Client: The target is a cupin domain-containing protein from the Terrabacteria group, and the binder is a nanobody, each numbered sequentially along its chain.
Target sequence: MMFKKIIIPKEELQFRQDGFDNKYLINEGSRAIGLFAISKNQEIPAQISAQDVCFFIIEGNIEVMLDDKNFNMKEGELLLIPKQTAYTVKMIEDTKFLTVRM
Starting nanobody, our first reference: QVQLAESGGGLVQPGGSLRLSCSASGGSSIILFNGWYRQAPGKQRELVASINILGSVRTNYADSVKGRFTISRDNVEKRVYLEMNNLKPEDTAVYYCNAIVDFALYWGQGTQVTVSS
Structures and binding outcomes alike are computed here, not measured.

Client: The first candidate carries F33L+R58S+D102R+L105F. In the binder's CDR1, F33 packs against target F20. In CDR2, R58 contacts target D18 and hydrogen-bonds to the backbone of Q17. In CDR3, D102 forms a salt bridge with target R101 and hydrogen-bonds to S49 and Y87, while L105 lies on Y24. Is predicted binding increased, decreased or unchanged?

Consultant: Decreased, by a large margin in the prediction. The model no longer finds a trustworthy placement for the binder, so there are no new contacts to read. One plausible contributor is D102R, which puts a positive charge where the binder's negative one faced target R101. With four edits together, the blame can't be assigned. The reference stays as it was.

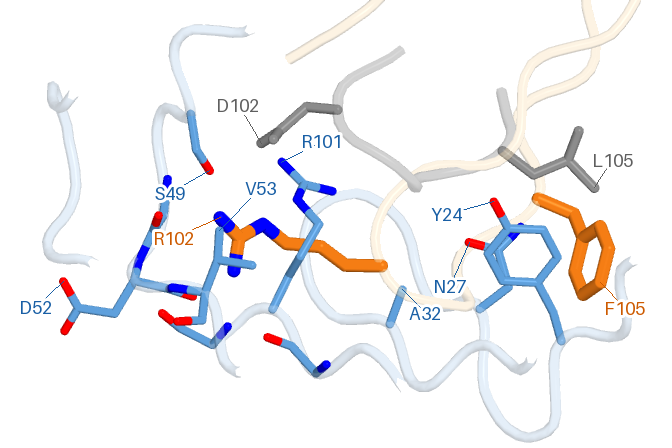
Close-up of D102R and L105F, laid onto the earlier design's pose near target Y24, N27, S49 and R101, with old side chains gray, new ones orange and the target's residues blue. Here and below, any dashes link polar atoms that lie close in one sampled model; the text goes by what most predictions agree on, which may be fewer bonds.

Client: Next is F103K alone. F103, in CDR3, sits among target F36, I44, F55, Y87, F97 and T99, and its backbone hydrogen-bonds to Y24. Is the edit likely to hurt the predicted interaction?

Consultant: Yes, it likely hurts it, and severely. Again the model has no dependable pose to offer. The likely reason is that lysine brings a charge into a largely greasy, aromatic pocket. The starting design remains the reference.

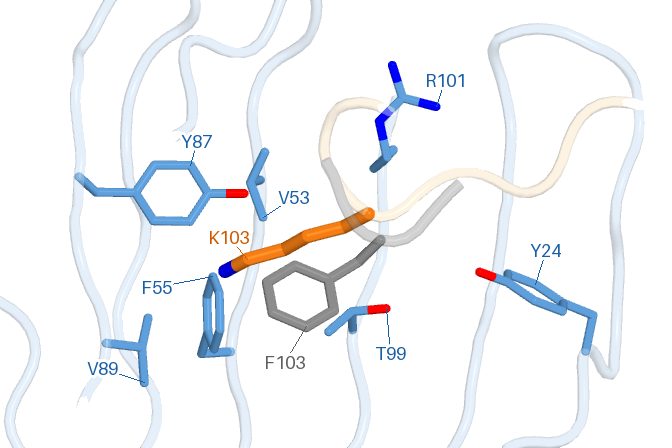
Close-up of F103K, laid onto the earlier design's pose, with target Y24, F55, Y87, T99 and R101.

Client: Now L32I+F33Y+G55S+S56K. In CDR1, L32 touches target I44, P45 and Q47, and F33 packs on F20. In CDR2, G55 offers a backbone hydrogen bond to Q42, while S56 has no lasting contact. Would this set tighten or loosen the predicted grip?

Consultant: Tighten it, according to the prediction, so all four edits enter the reference. I32 now rests on target F20 and P45, and Y33 stays on F20. S55 hydrogen-bonds to the backbone of E43 and packs against it, while K56 only grazes Q42. The new serine contacts may help, since serine has a polar side chain that glycine lacks, but no single edit is isolated.

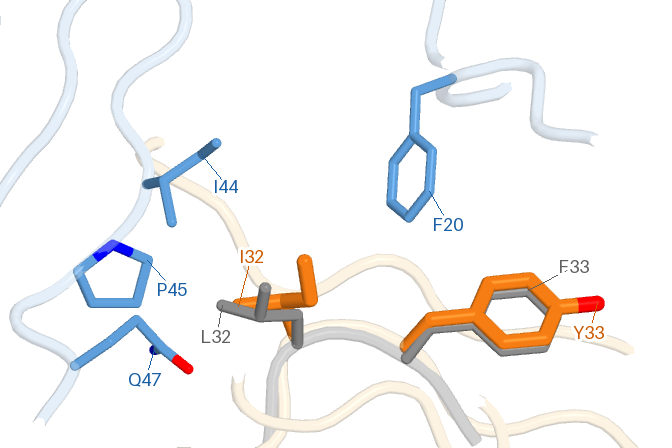
Close-up of L32I and F33Y with target F20, I44, P45 and Q47.

Client: On that reference, take S29H. S29, in CDR1, packs on target Q47 and hydrogen-bonds to the backbone of I48. Will the target be bound less tightly?

Consultant: No, about equally tightly in the prediction, so the reference doesn't change. H29 loses both contacts, and some hydrogen bonds made by I30 and D102 disappear too, though D102 now packs on target R101. The inference is that the serine's small polar contact contributes little.

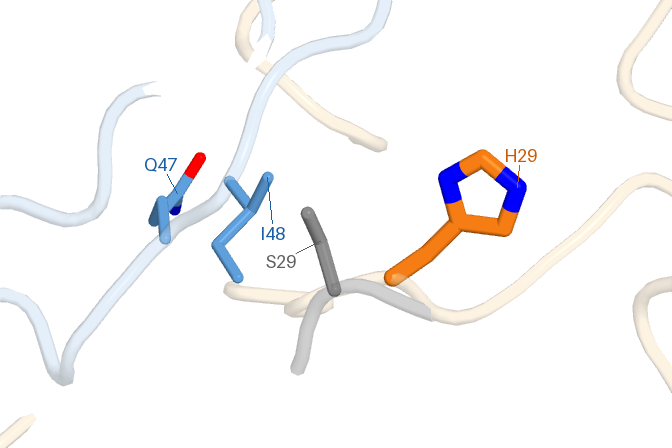
Close-up of S29H with target Q47 and I48.

Client: What would you expect from V57P? V57 is in CDR2 and has no lasting contact with the target.

Consultant: Expect stronger predicted binding. This edit is carried forward. P57 doesn't touch the target either. Nearby, N52 now hydrogen-bonds to the backbone of target D18 and K56 gains a backbone hydrogen bond to Q42, while N60 loses its bond to D18. Proline restricts a backbone, which might steady the loop, but the contacts don't establish that.

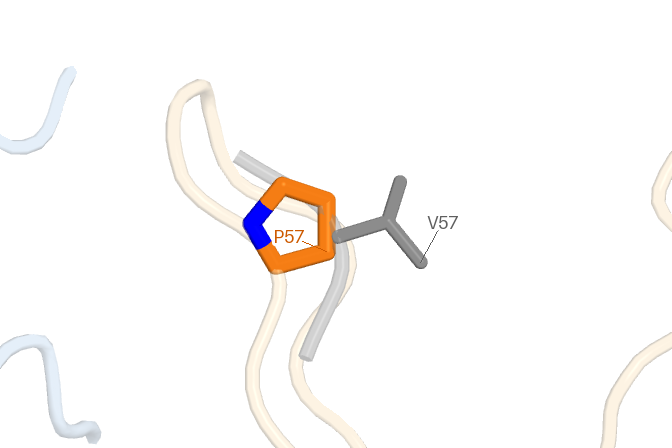
Close-up of V57P, with no target residue close enough to be drawn.

Client: Then I30V, in CDR1. I30 packs on target P45, and its backbone hydrogen-bonds to Q47. How would you classify the predicted effect on binding?

Consultant: Unchanged, so the reference keeps I30. V30 retains the backbone bond to target Q47 but loses the packing on P45. Valine is slightly smaller and just as greasy, which probably explains why so little shifts.

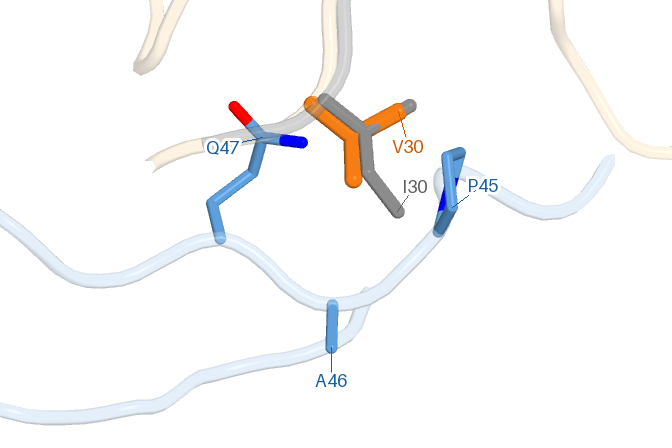
Close-up of I30V with target P45, A46 and Q47.

Client: Consider L105E, in CDR3. L105 packs on target Y24, and its backbone hydrogen-bonds to N27. Is it likely to hurt the predicted interaction?

Consultant: Yes, it likely hurts it, and plainly. The reference keeps L105. E105 still shows both of the old contacts, so they don't explain the loss. A reasonable inference is that a charged side chain suits a place against target Y24 less well than a greasy one.

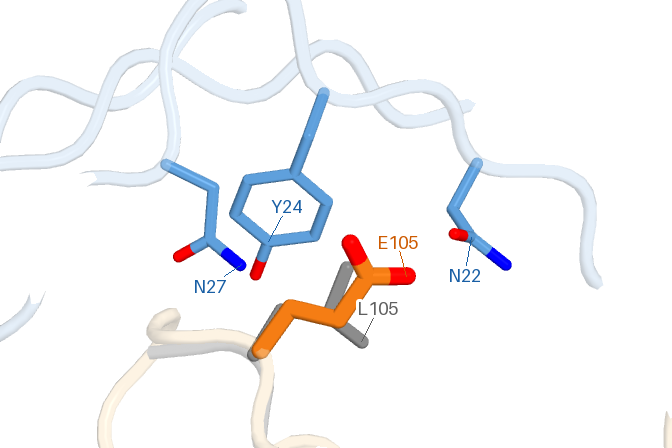
Close-up of L105E with target N22, Y24 and N27.

Client: The next candidate pairs L54V+F103S. L54, in CDR2, packs on target F20, I38, Q42 and I44. F103 fills the pocket around F36, I44, F55, Y87, F97 and T99. Would the pair tighten or loosen the predicted grip?

Consultant: Neither, likely: the prediction is about level, and the reference stands. V54 keeps F20, Q42 and I44 and adds E43. S103 gives up most of the pocket, touching V53 and hydrogen-bonding to Y87. Losing that much packing without a predicted penalty is surprising, and the contacts don't account for it. At least serine, unlike lysine, brings no charge.

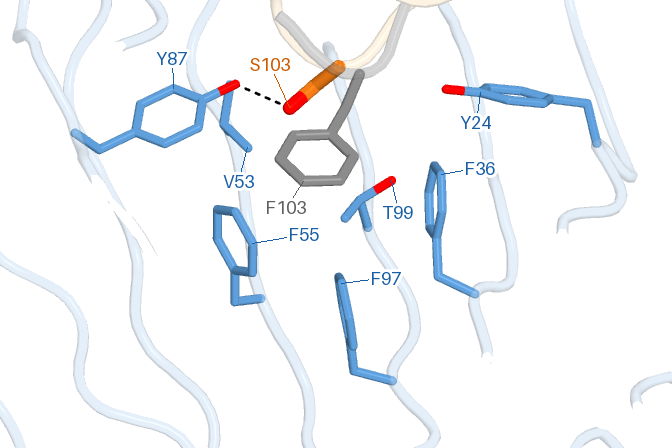
Close-up of F103S with target Y24, F36, F55, Y87, F97 and T99.

Client: Now I30F+I100W. I30 packs on target P45 with a backbone bond to Q47, and I100, in CDR3, packs on F20, N22 and Y24. Will the target be bound less tightly?

Consultant: Yes, far less tightly in the prediction, with no reliable pose left to describe. Both side chains become bulkier, and the extra size may not fit. I30V suggests position 30 tolerates a smaller residue, but nothing here separates the two edits. The reference is untouched.

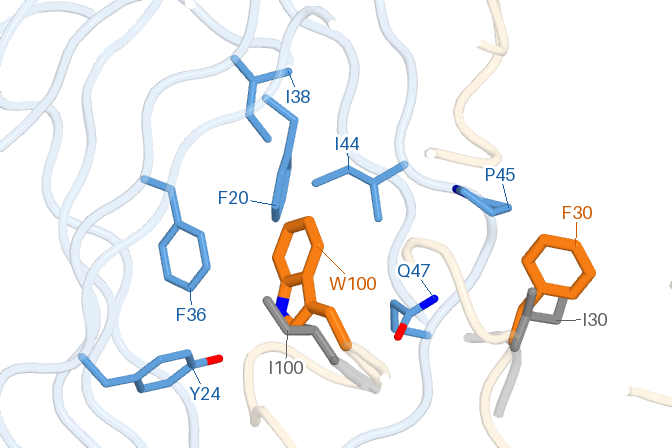
Close-up of I100W and I30F with target F20, Y24, F36, I44, P45 and Q47.

Client: What would you expect if A104E were applied? A104, in CDR3, packs on target R101.

Consultant: Expect roughly unchanged predicted binding, and no change of reference. E104 does form a salt bridge with target R101. That added charge pairing brings no clear predicted gain, perhaps because D102 already pairs with the same arginine.

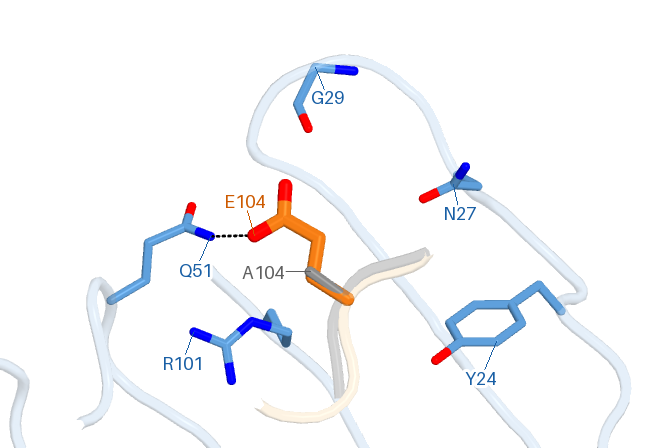
Close-up of A104E with target Y24, N27, Q51 and R101.

Client: K56A revisits CDR2. K56 packs on target Q42 and makes a backbone hydrogen bond to it. Increased, decreased or unchanged?

Consultant: Unchanged in the prediction, so K56 stays in the reference. A56 keeps the backbone bond to target Q42 and loses the side-chain packing, while I32 no longer touches F20. The long lysine side chain therefore seems to add little here.

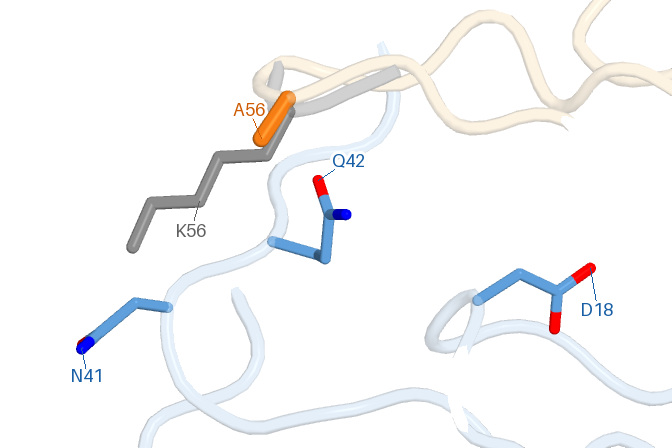
Close-up of K56A with target D18, N41 and Q42.

Client: And D102E, in CDR3? D102 has a salt bridge with target R101, side-chain hydrogen bonds to Y87 and the backbone of A50, and backbone bonds to Q47 and R101. Is the swap likely to hurt the predicted interaction?

Consultant: No, the interaction probably stays the same. The reference retains D102. E102 keeps the salt bridge and the bonds to Q47 and the A50 backbone, but loses the one to Y87. The preserved negative charge is the likely reason for the tolerance.

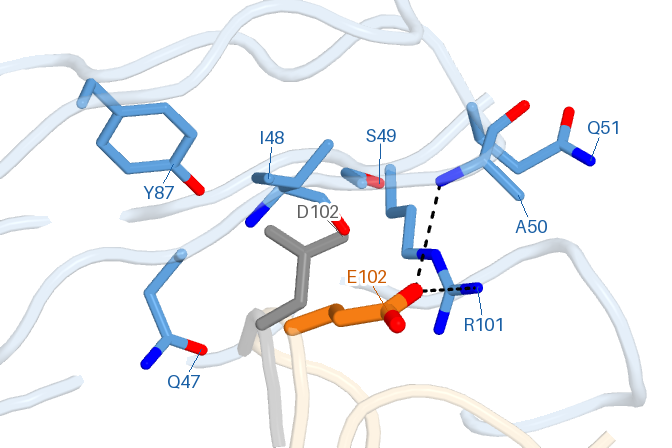
Close-up of D102E with target Q47, S49, A50, Y87 and R101.

Client: Next, F103I+L105D. F103 occupies the aromatic pocket, and L105 packs on target Y24 with a backbone bond to N27. Tighter or looser?

Consultant: Looser, and by a wide margin in the prediction. The reference is kept. I103 still packs on target F36, F55 and T99 but loses I44, Y87 and F97. D105 touches Y24 and hydrogen-bonds to N27. The acid at 105 may well contribute, since L105E was also predicted to weaken binding, but the share due to F103I is unknown.

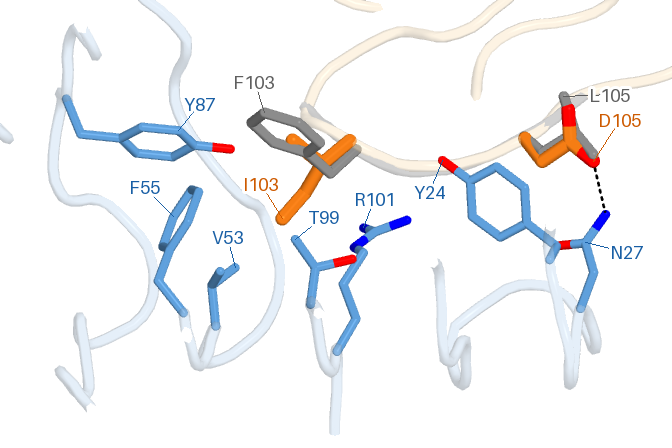
Close-up of F103I and L105D with target Y24, N27, F55, Y87, T99 and R101.

Client: Take R58S+A104I. R58, in CDR2, packs on target D18, and A104, in CDR3, packs on R101. Will the target be bound less tightly?

Consultant: No, more tightly, the prediction says, and both edits join the reference. S58 still packs on target D18 and now hydrogen-bonds to its backbone. I104 stays against R101, and K56 also reaches D18. Isoleucine offers more greasy surface than alanine, which may help, but the two edits can't be separated. R58S also appeared in the failed first set, so that result didn't condemn it.

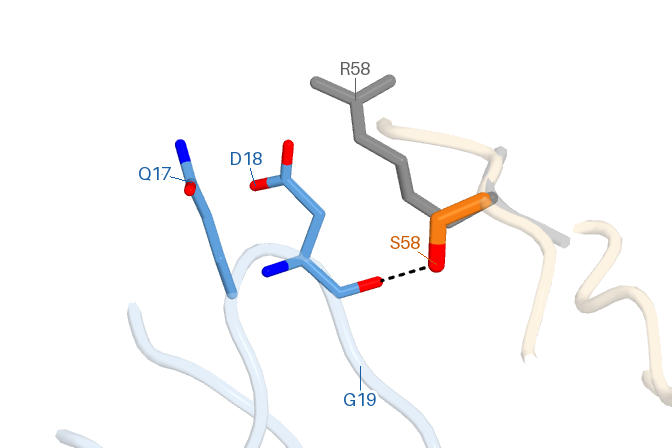
Close-up of R58S with target Q17, D18 and G19.

Client: What would you expect from F103E, on its own this time? F103 still sits among target F36, I44, F55, Y87, F97 and T99.

Consultant: Expect weaker predicted binding, plainly so. F103 remains in the reference. E103 hydrogen-bonds to target Y87 and packs on Y87 and R101, but leaves the rest of the pocket, and I30 loses its contacts. As with lysine, a charge appears poorly suited to these greasy surroundings.

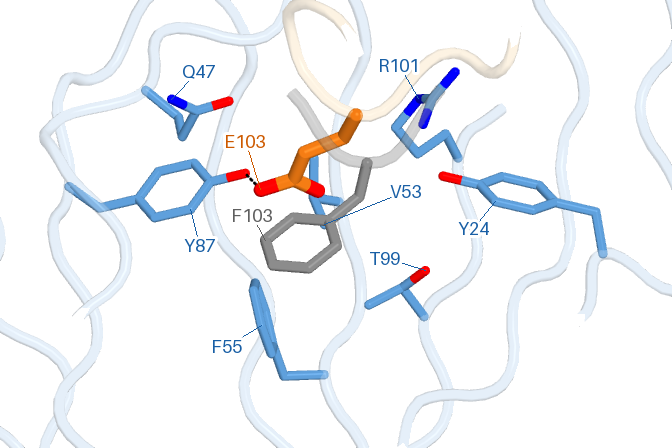
Close-up of F103E with target Y24, F55, Y87, T99 and R101.

Client: Now S29Q+I53Y. S29 hydrogen-bonds to the backbone of target I48, and I53, in CDR2, just brushes P45. How would you classify the predicted effect?

Consultant: Unchanged, leaving the reference alone. Q29 makes no lasting contact, and Y53 merely brushes target P45 as before. S58 also loses its hydrogen bond to D18. Both positions seem to lie at the edge of the interface, where changes matter little.

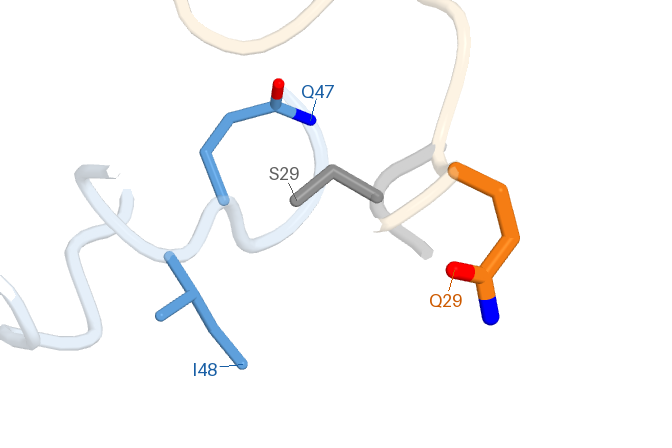
Close-up of S29Q with target Q47 and I48.

Client: Then S29G+Y33K+L54F+D102A. S29 bonds to the backbone of target I48, Y33 packs on F20, L54 packs on F20, I38, Q42 and I44, and D102 holds the salt bridge with R101. Is this likely to hurt the predicted interaction?

Consultant: Yes, it likely hurts it badly, so none of it is adopted. K33 still packs on target F20, and F54 keeps most of its neighbors. A102 loses the salt bridge and the bonds to Y87 and A50. Losing that charge pairing is a likely contributor, though four edits came together.

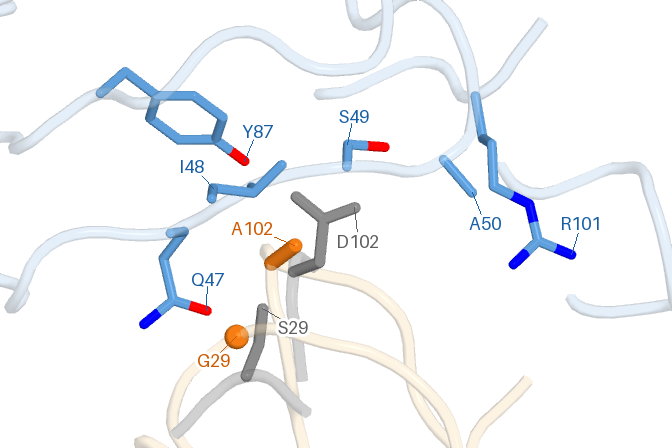
Close-up of D102A and S29G with target Q47, I48, S49, A50, Y87 and R101.

Client: I100L is a subtle one. I100, in CDR3, packs on target F20, N22 and Y24. Would leucine tighten or loosen the predicted grip?

Consultant: Loosen it, and by a surprisingly large amount in the prediction. I100 is retained. L100 packs on target F20, Y24 and F36 but leaves N22, and I32 loses F20. Leucine and isoleucine match in size and greasiness, so side-chain shape is the likely difference, though the contacts don't explain so big a drop.

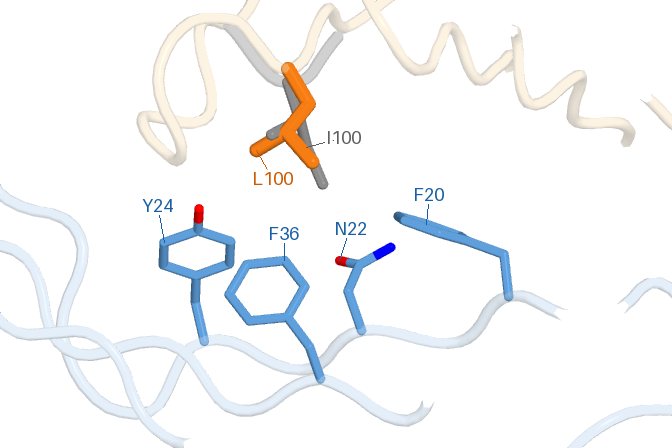
Close-up of I100L with target F20, N22, Y24 and F36.

Client: Finally, L105I. L105 packs on target Y24, with a backbone hydrogen bond to N27. Will the target be bound less tightly?

Consultant: No, more tightly in the prediction, and the edit is carried forward. I105 packs on both target Y24 and N27, though the backbone bond to N27 is lost. The side chain stays greasy, which fits the poor showing of acids here. Why isoleucine should beat leucine isn't clear from the contacts.

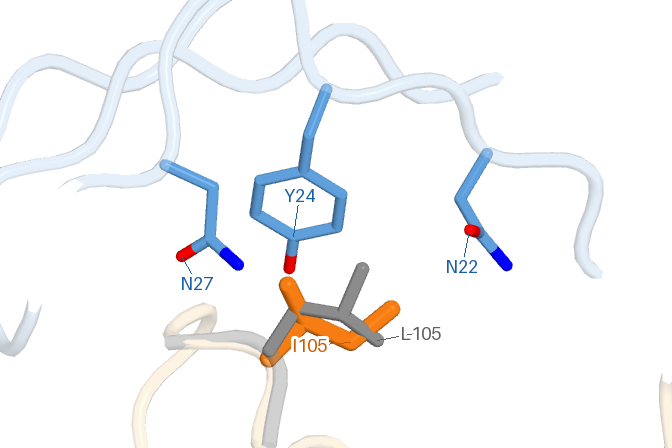
Close-up of L105I with target N22, Y24 and N27.

Client: So which design is best overall, and what does this target want from a binder?

Consultant: The best is the last reference, predicted to bind far better than the start. It carries L32I+F33Y+G55S+S56K+V57P+R58S+A104I+L105I.
Final sequence: QVQLAESGGGLVQPGGSLRLSCSASGGSSIIIYNGWYRQAPGKQRELVASINILSKPSTNYADSVKGRFTISRDNVEKRVYLEMNNLKPEDTAVYYCNAIVDFIIYWGQGTQVTVSS

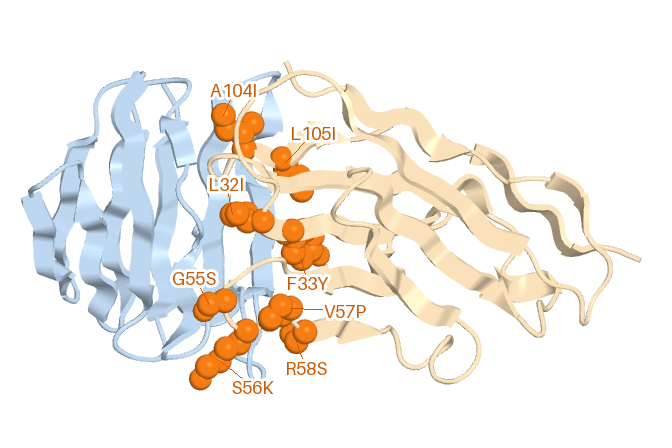
The whole final complex, with the target pale blue, the binder pale orange, and the side chains that differ from the start as orange spheres.

Consultant: The predictions favor a binder whose CDR3 carries the center of the interface. At 103, phenylalanine fills the target's pocket of F36, I44, F55, Y87, F97 and T99. Avoid a charge there: lysine and glutamate each weakened predicted binding alone. Serine held level alongside L54V, so an aromatic is favored but not shown to be essential. At 102, keep an acid to pair with target R101. Aspartate and glutamate scored alike, while arginine and alanine appeared only in sets that failed.

At 100, keep isoleucine against target F20, N22 and Y24, since even leucine was predicted to be much worse. At 105, a greasy residue suits target Y24, with isoleucine favored over leucine and acids best avoided. At 104, isoleucine came in with a gain shared with R58S, while glutamate added nothing clear.

CDR1 and CDR2 supply the flank. Greasy residues at 30, 32 and 54 and an aromatic at 33 rest on target F20, I44 and P45. Valine is tolerated at 30, but bulk there is untested alone. Serines at 55 and 58 reach target E43 and D18 with small polar contacts, though each arrived with other edits. Proline at 57 helped by itself without touching the target. Positions 29 and 56 look forgiving, so effort is better spent on CDR3.